# Fitting a nanobody to the endoribonuclease YbeY

How does a protein take hold of a surface that is part oil and part salt? That was the problem posed by this site on YbeY, an endoribonuclease from Thermoanaerobacteraceae. Leucine, methionine and aromatic side chains lay among arginines and carboxylates, so a binder had to cover the greasy parts without stranding the charges beside them. Every structure and outcome here came from computation, and no binding was ever measured.

The target sequence: MTVIVQNRQEKVKVENGWLSAVRRAAELTLDLLGPKREVEVGITLLDDDGIRELNRRYRGKDAPTNVLAFPMGEEDPPVLLLGDVVISLETARSEAEEEGKEIEEKLAHLTVHGVLHLLGYDHETDAEEALMREKEEAVLAMWRRERAG

The starting nanobody: QVQLVESGGGLVQAGGSLRLSCAASGRTSDLLLMGWFRQAPGKEREFVAAIMLVIGITYYADSVKGRFTISRDNAKNTVYLQMNSLKPEDTAVYYCAADDPDTPTGLRSSSFNYWGQGTQVTVSS

Residues are numbered sequentially along each chain, without an antibody numbering scheme.

In the starting model, the nanobody's CDR1 met a target helix at Arg56 and Arg57 and reached across to the target's Phe70 and Met72. CDR2 ran from that helix to the target's Arg8 and Asp84, while CDR3 touched the target's Tyr58, Pro71 and Met72. A script chose the changes, and each step was built on and compared with the best design so far, the incumbent.

## Step 1: D30E

The binder was first modified through D30E, and its predicted affinity fell sharply. Asp30, in CDR1, had formed a salt bridge with the target's Arg56. With glutamate, the model could no longer place the binder reliably. The charge was the same and the side chain only a methylene longer, which suggested that reach and geometry mattered here. The starting design remained the incumbent.

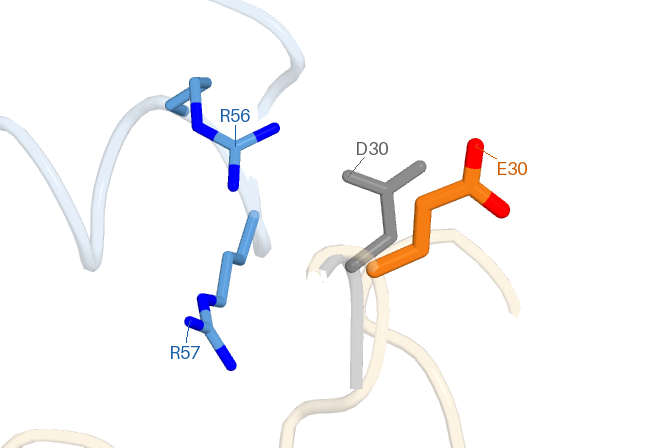
D30E laid onto the earlier pose near the target's Arg56 and Arg57, with the old side chain gray, the new one orange and target residues blue. Dashes in these pictures mark polar contacts in a single prediction; the text goes by what most predictions agree on, which may be fewer bonds.

## Step 2: Y59P and T105R

Y59P with T105R yielded a binder predicted to grip far less firmly than the incumbent. In CDR2, Tyr59 had rested against the target's Met72, Leu81 and Asp84, hydrogen bonding to the aspartate. In CDR3, Thr105 had touched the target's Tyr58 and hydrogen bonded to the backbone of Pro71.

No dependable pose emerged for the variant. Proline removed both ring and hydroxyl, while arginine brought bulk and charge to a small residue's place. Either could have done the damage, and both were dropped.

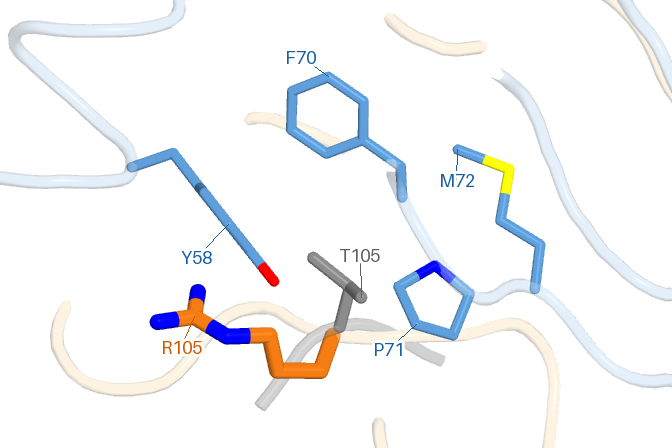
T105R beside the target's Tyr58, Phe70, Pro71 and Met72.

## Step 3: D30G and Y59F

Per the model, binding after D30G and Y59F moved steeply downward, and the pose again became uncertain. Glycine had no carboxylate to offer the target's Arg56. Phenylalanine kept the ring but lacked the hydroxyl for the target's Asp84. Polar partners were thus withdrawn on both sides of the interface, and we could not tell which mattered more. Neither change was kept.

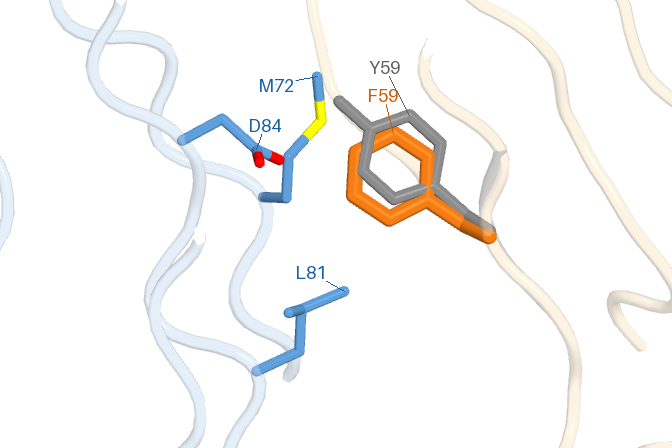
Y59F laid onto the earlier pose, with the target's Met72, Leu81 and Asp84.

## Step 4: P104K

When P104K was applied, the hold on the target was predicted to strengthen. Neither proline nor lysine at this CDR3 position made a lasting contact, although elsewhere the binder's Met52 gained one with the target's Leu54.

Why the improvement? The target's Glu74 and Glu75 lay nearby, so a positive charge may have been welcome, or losing the proline may have relaxed the loop. The contacts established neither explanation. P104K joined the incumbent.

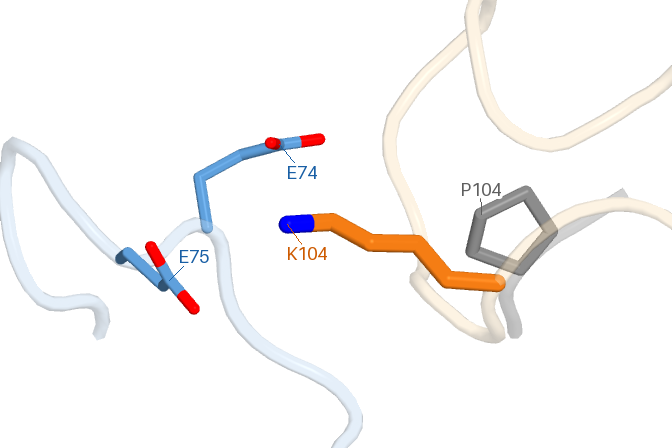
P104K near the target's Glu74 and Glu75.

## Step 5: P101K

The computed verdict on P101K was strongly affinity-reducing. The binder's Pro101, also in CDR3, had only grazed the target's Arg57 and Tyr58, yet with lysine the model found no convincing complex. The same substitution as before now had a different neighbor, and the lysine may have been repelled by Arg57. Proline's rigidity may also have held the loop in shape. It stayed.

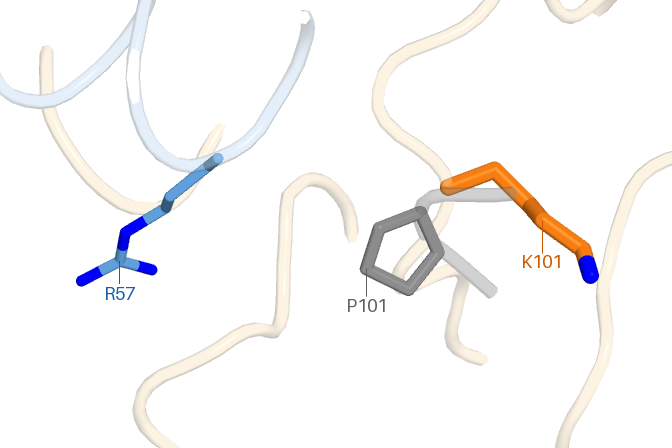
P101K laid onto the earlier pose beside the target's Arg57.

## Step 6: I55K

According to the prediction, I55K made the binder much worse at holding the target. Ile55, in CDR2, had nestled against the target's Leu46 and Leu54 while its backbone hydrogen bonded to Arg8. The lysine variant had no trustworthy pose. Burying a charge among leucines is costly, and that was the likely trouble. The change was discarded.

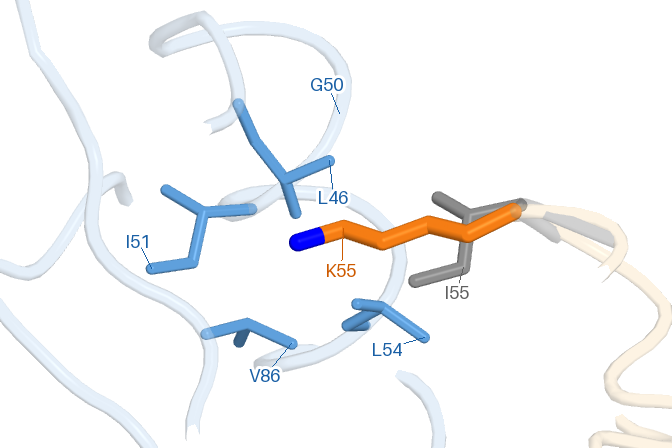
I55K laid onto the earlier pose among the target's Leu46, Ile51, Leu54 and Val86.

## Step 7: D99L

With the binder modified through D99L, its predicted affinity rose. This position, at the start of CDR3, had no persistent contact with the target as either aspartate or leucine. However, the binder's Pro101 now settled against the target's Tyr58. Perhaps trading a charge for a hydrophobic side chain helped arrange the loop, an indirect effect that we could only infer. D99L was carried forward alongside P104K.

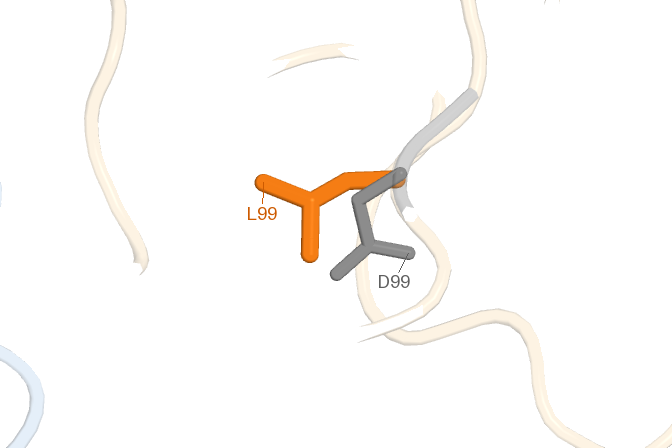
D99L, with no target residue close enough to be drawn.

## Step 8: V54H

V54H yielded a binder expected to grip far less firmly than the incumbent. Val54, in CDR2, had fitted against the target's helix at Glu53, Leu54 and Arg57. Histidine still touched Glu53 and picked up Gly50, but it lost Leu54 and Arg57. The larger, more polar ring apparently could not sit where the compact valine had, so valine was retained.

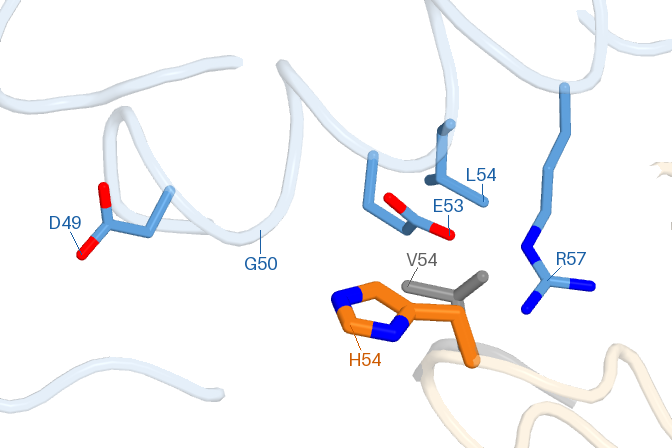
V54H against the target's Gly50, Glu53, Leu54 and Arg57.

## Step 9: M52I and T105Q

Modelled binding after M52I and T105Q moved a long way downward. The binder's Met52, in CDR2, had spanned the target's Leu54 and Phe70, whereas isoleucine merely brushed Leu54. Gln105 kept neither threonine's contact with the target's Tyr58 nor its hydrogen bond to Pro71.

The losses spread, as the binder's Leu33 left the target's Met72 and its Gly56 lost a backbone hydrogen bond to the target's Arg8. This step alone could not divide the blame, and the pair was rejected.

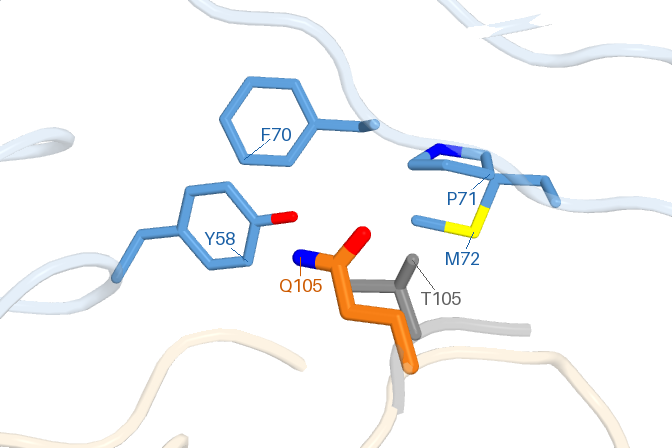
T105Q with the target's Tyr58, Phe70, Pro71 and Met72.

## Step 10: G56A

When G56A was applied, binding was predicted to persist about unchanged. The backbone of Gly56, in CDR2, had hydrogen bonded to the target's Arg8, which alanine only skimmed. Meanwhile the binder's Thr105 gained a contact with the target's Met72. Either the lost bond was worth little or the new contact offset it. With no clear gain, the incumbent kept its glycine.

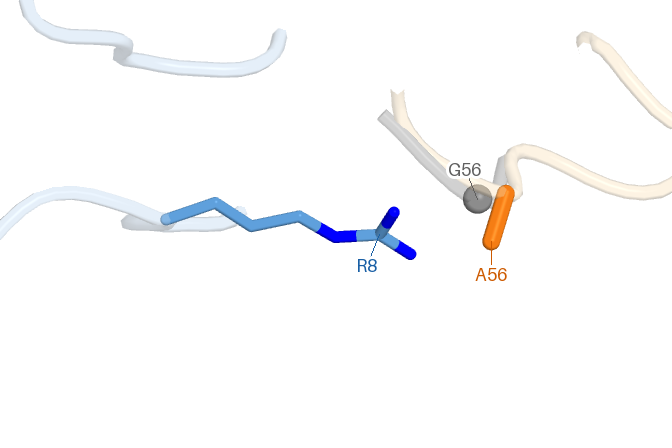
G56A next to the target's Arg8.

## Step 11: G56I and T105S

G56I with T105S was computed to be strongly affinity-reducing. Ile56 preserved the backbone hydrogen bond to the target's Arg8, but its neighbor Ile55 lost its own. Ser105 still bonded to the backbone of the target's Pro71 but, lacking threonine's methyl group, no longer leaned on Tyr58. A distorted CDR2 turn, the missing methyl, or both could have been responsible. Neither change was adopted.

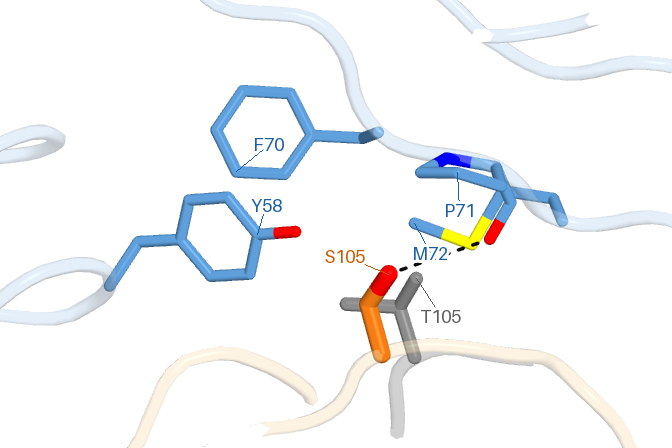
T105S with the target's Tyr58, Phe70, Pro71 and Met72.

## Step 12: I55V

According to the prediction, I55V left the binder about as good at holding the target as before. Like isoleucine, valine lay against the target's Leu46 and Leu54 and kept the backbone hydrogen bond to Arg8. Set beside the lysine result, this suggested that the position needed hydrophobic character but could spare a carbon. The incumbent stood, with Ile55.

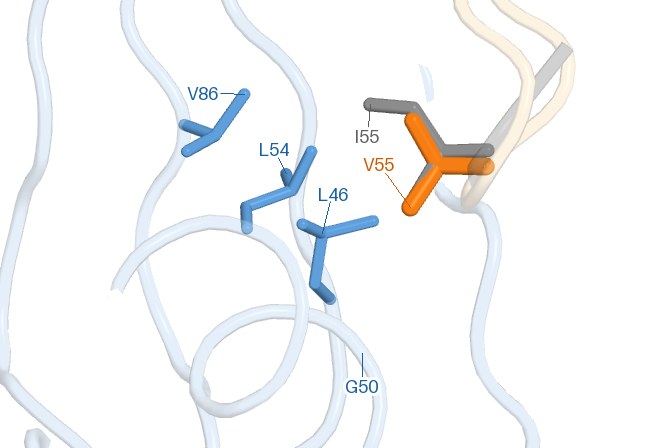
I55V among the target's Leu46, Gly50, Leu54 and Val86.

## Step 13: M52I

The binder was next modified through M52I alone, and its predicted affinity fell heavily. Isoleucine again lost the target's Phe70 and scarcely reached Leu54, and the whole pose shifted. The binder's Ser29, Leu33 and Tyr59 lost their respective contacts with the target's Arg56, Met72 and Leu81. Its framework moved in instead, with Phe37 meeting the target's Glu74, and Phe47 meeting Met72 and Leu81.

Those new contacts evidently did not compensate. Methionine's long, flexible chain seemed to fit where a branched one could not, and this change was damaging enough that it might have explained step 9 by itself. Met52 stayed.

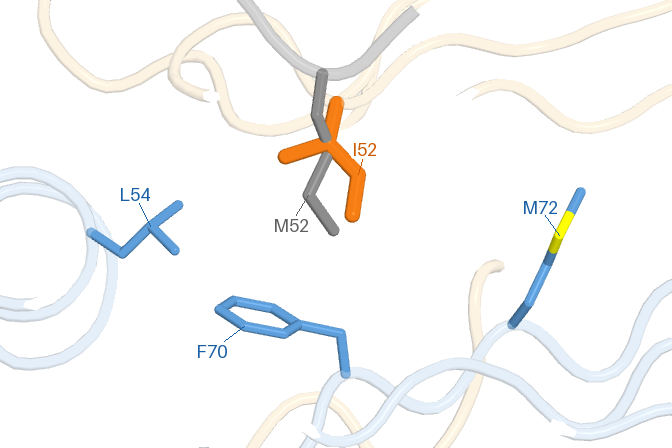
M52I with the target's Leu54, Phe70 and Met72.

## Step 14: L32K

L32K yielded a binder predicted to grip much less firmly, and its placement was unreliable. Leu32, in CDR1, had lain against the target's Phe70, with Leu54 and Tyr58 nearby. Lysine probably forced a charge into this nonpolar cluster with nothing to neutralize it. The leucine was kept.

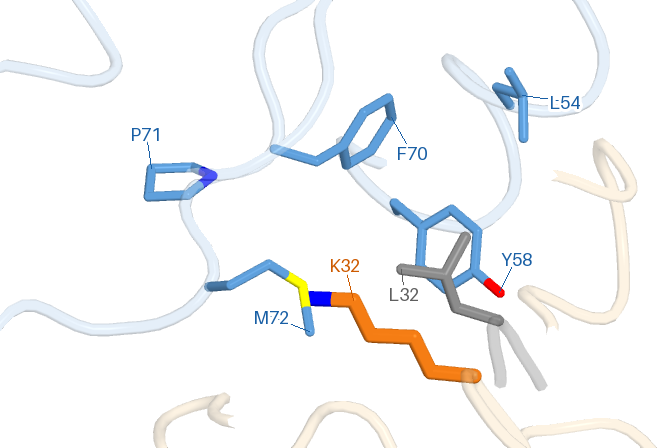
L32K near the target's Leu54, Tyr58, Phe70 and Met72.

## Step 15: I57L and T103G

Per the model, binding after I57L and T103G moved upward. In CDR2, Leu57 rested against the target's Asp84 just as isoleucine had. In CDR3, neither threonine nor glycine at position 103 held on to the target. The contacts at these positions did not explain the gain, and neither change could be credited separately. Both entered the incumbent.

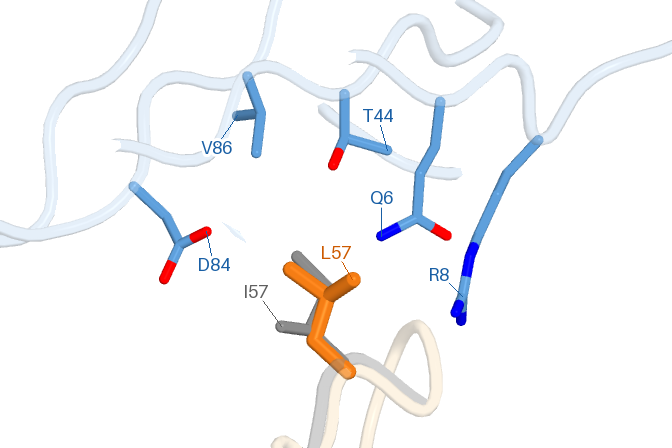
I57L near the target's Gln6, Arg8, Thr44, Asp84 and Val86.

## What this target wants from a binder

The best design overall carried I57L, D99L, T103G and P104K. It was predicted to bind far better than the start, with a confidently modelled interface.

Its sequence: QVQLVESGGGLVQAGGSLRLSCAASGRTSDLLLMGWFRQAPGKEREFVAAIMLVIGLTYYADSVKGRFTISRDNAKNTVYLQMNSLKPEDTAVYYCAALDPDGKTGLRSSSFNYWGQGTQVTVSS

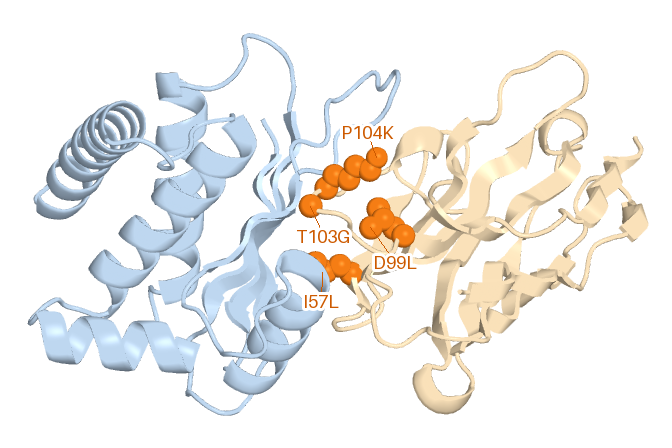
The final complex, with the target pale blue, the binder pale orange and the side chains that differ from the start as orange spheres.

The CDR3 changes made no steady contacts themselves, yet that loop ended up more engaged. The binder's Thr105 also reached the target's Phe70, Leu107 added a backbone hydrogen bond with Met72 and a contact with Glu74, and Arg108 lay against Glu75.

The predictions favored a closely fitted hydrophobic center over the target's Leu46, Leu54 and Phe70. On the binder, that meant leucine at 32, flexible methionine at 52, compact valine at 54, and isoleucine or valine at 55. Around it, they favored a short aspartate at 30 for the target's Arg56 and proline at 101 against its Tyr58. Tyr59 and Thr105 each combined packing with a hydrogen bond and looked worth keeping, although neither was changed alone.

They disfavored lysine at binder positions 32, 55 and 101, histidine at 54, and even the conservative-looking glutamate at 30 and isoleucine at 52. The room for predicted improvement lay mainly in CDR3 positions just off the interface, with the central contacts left intact.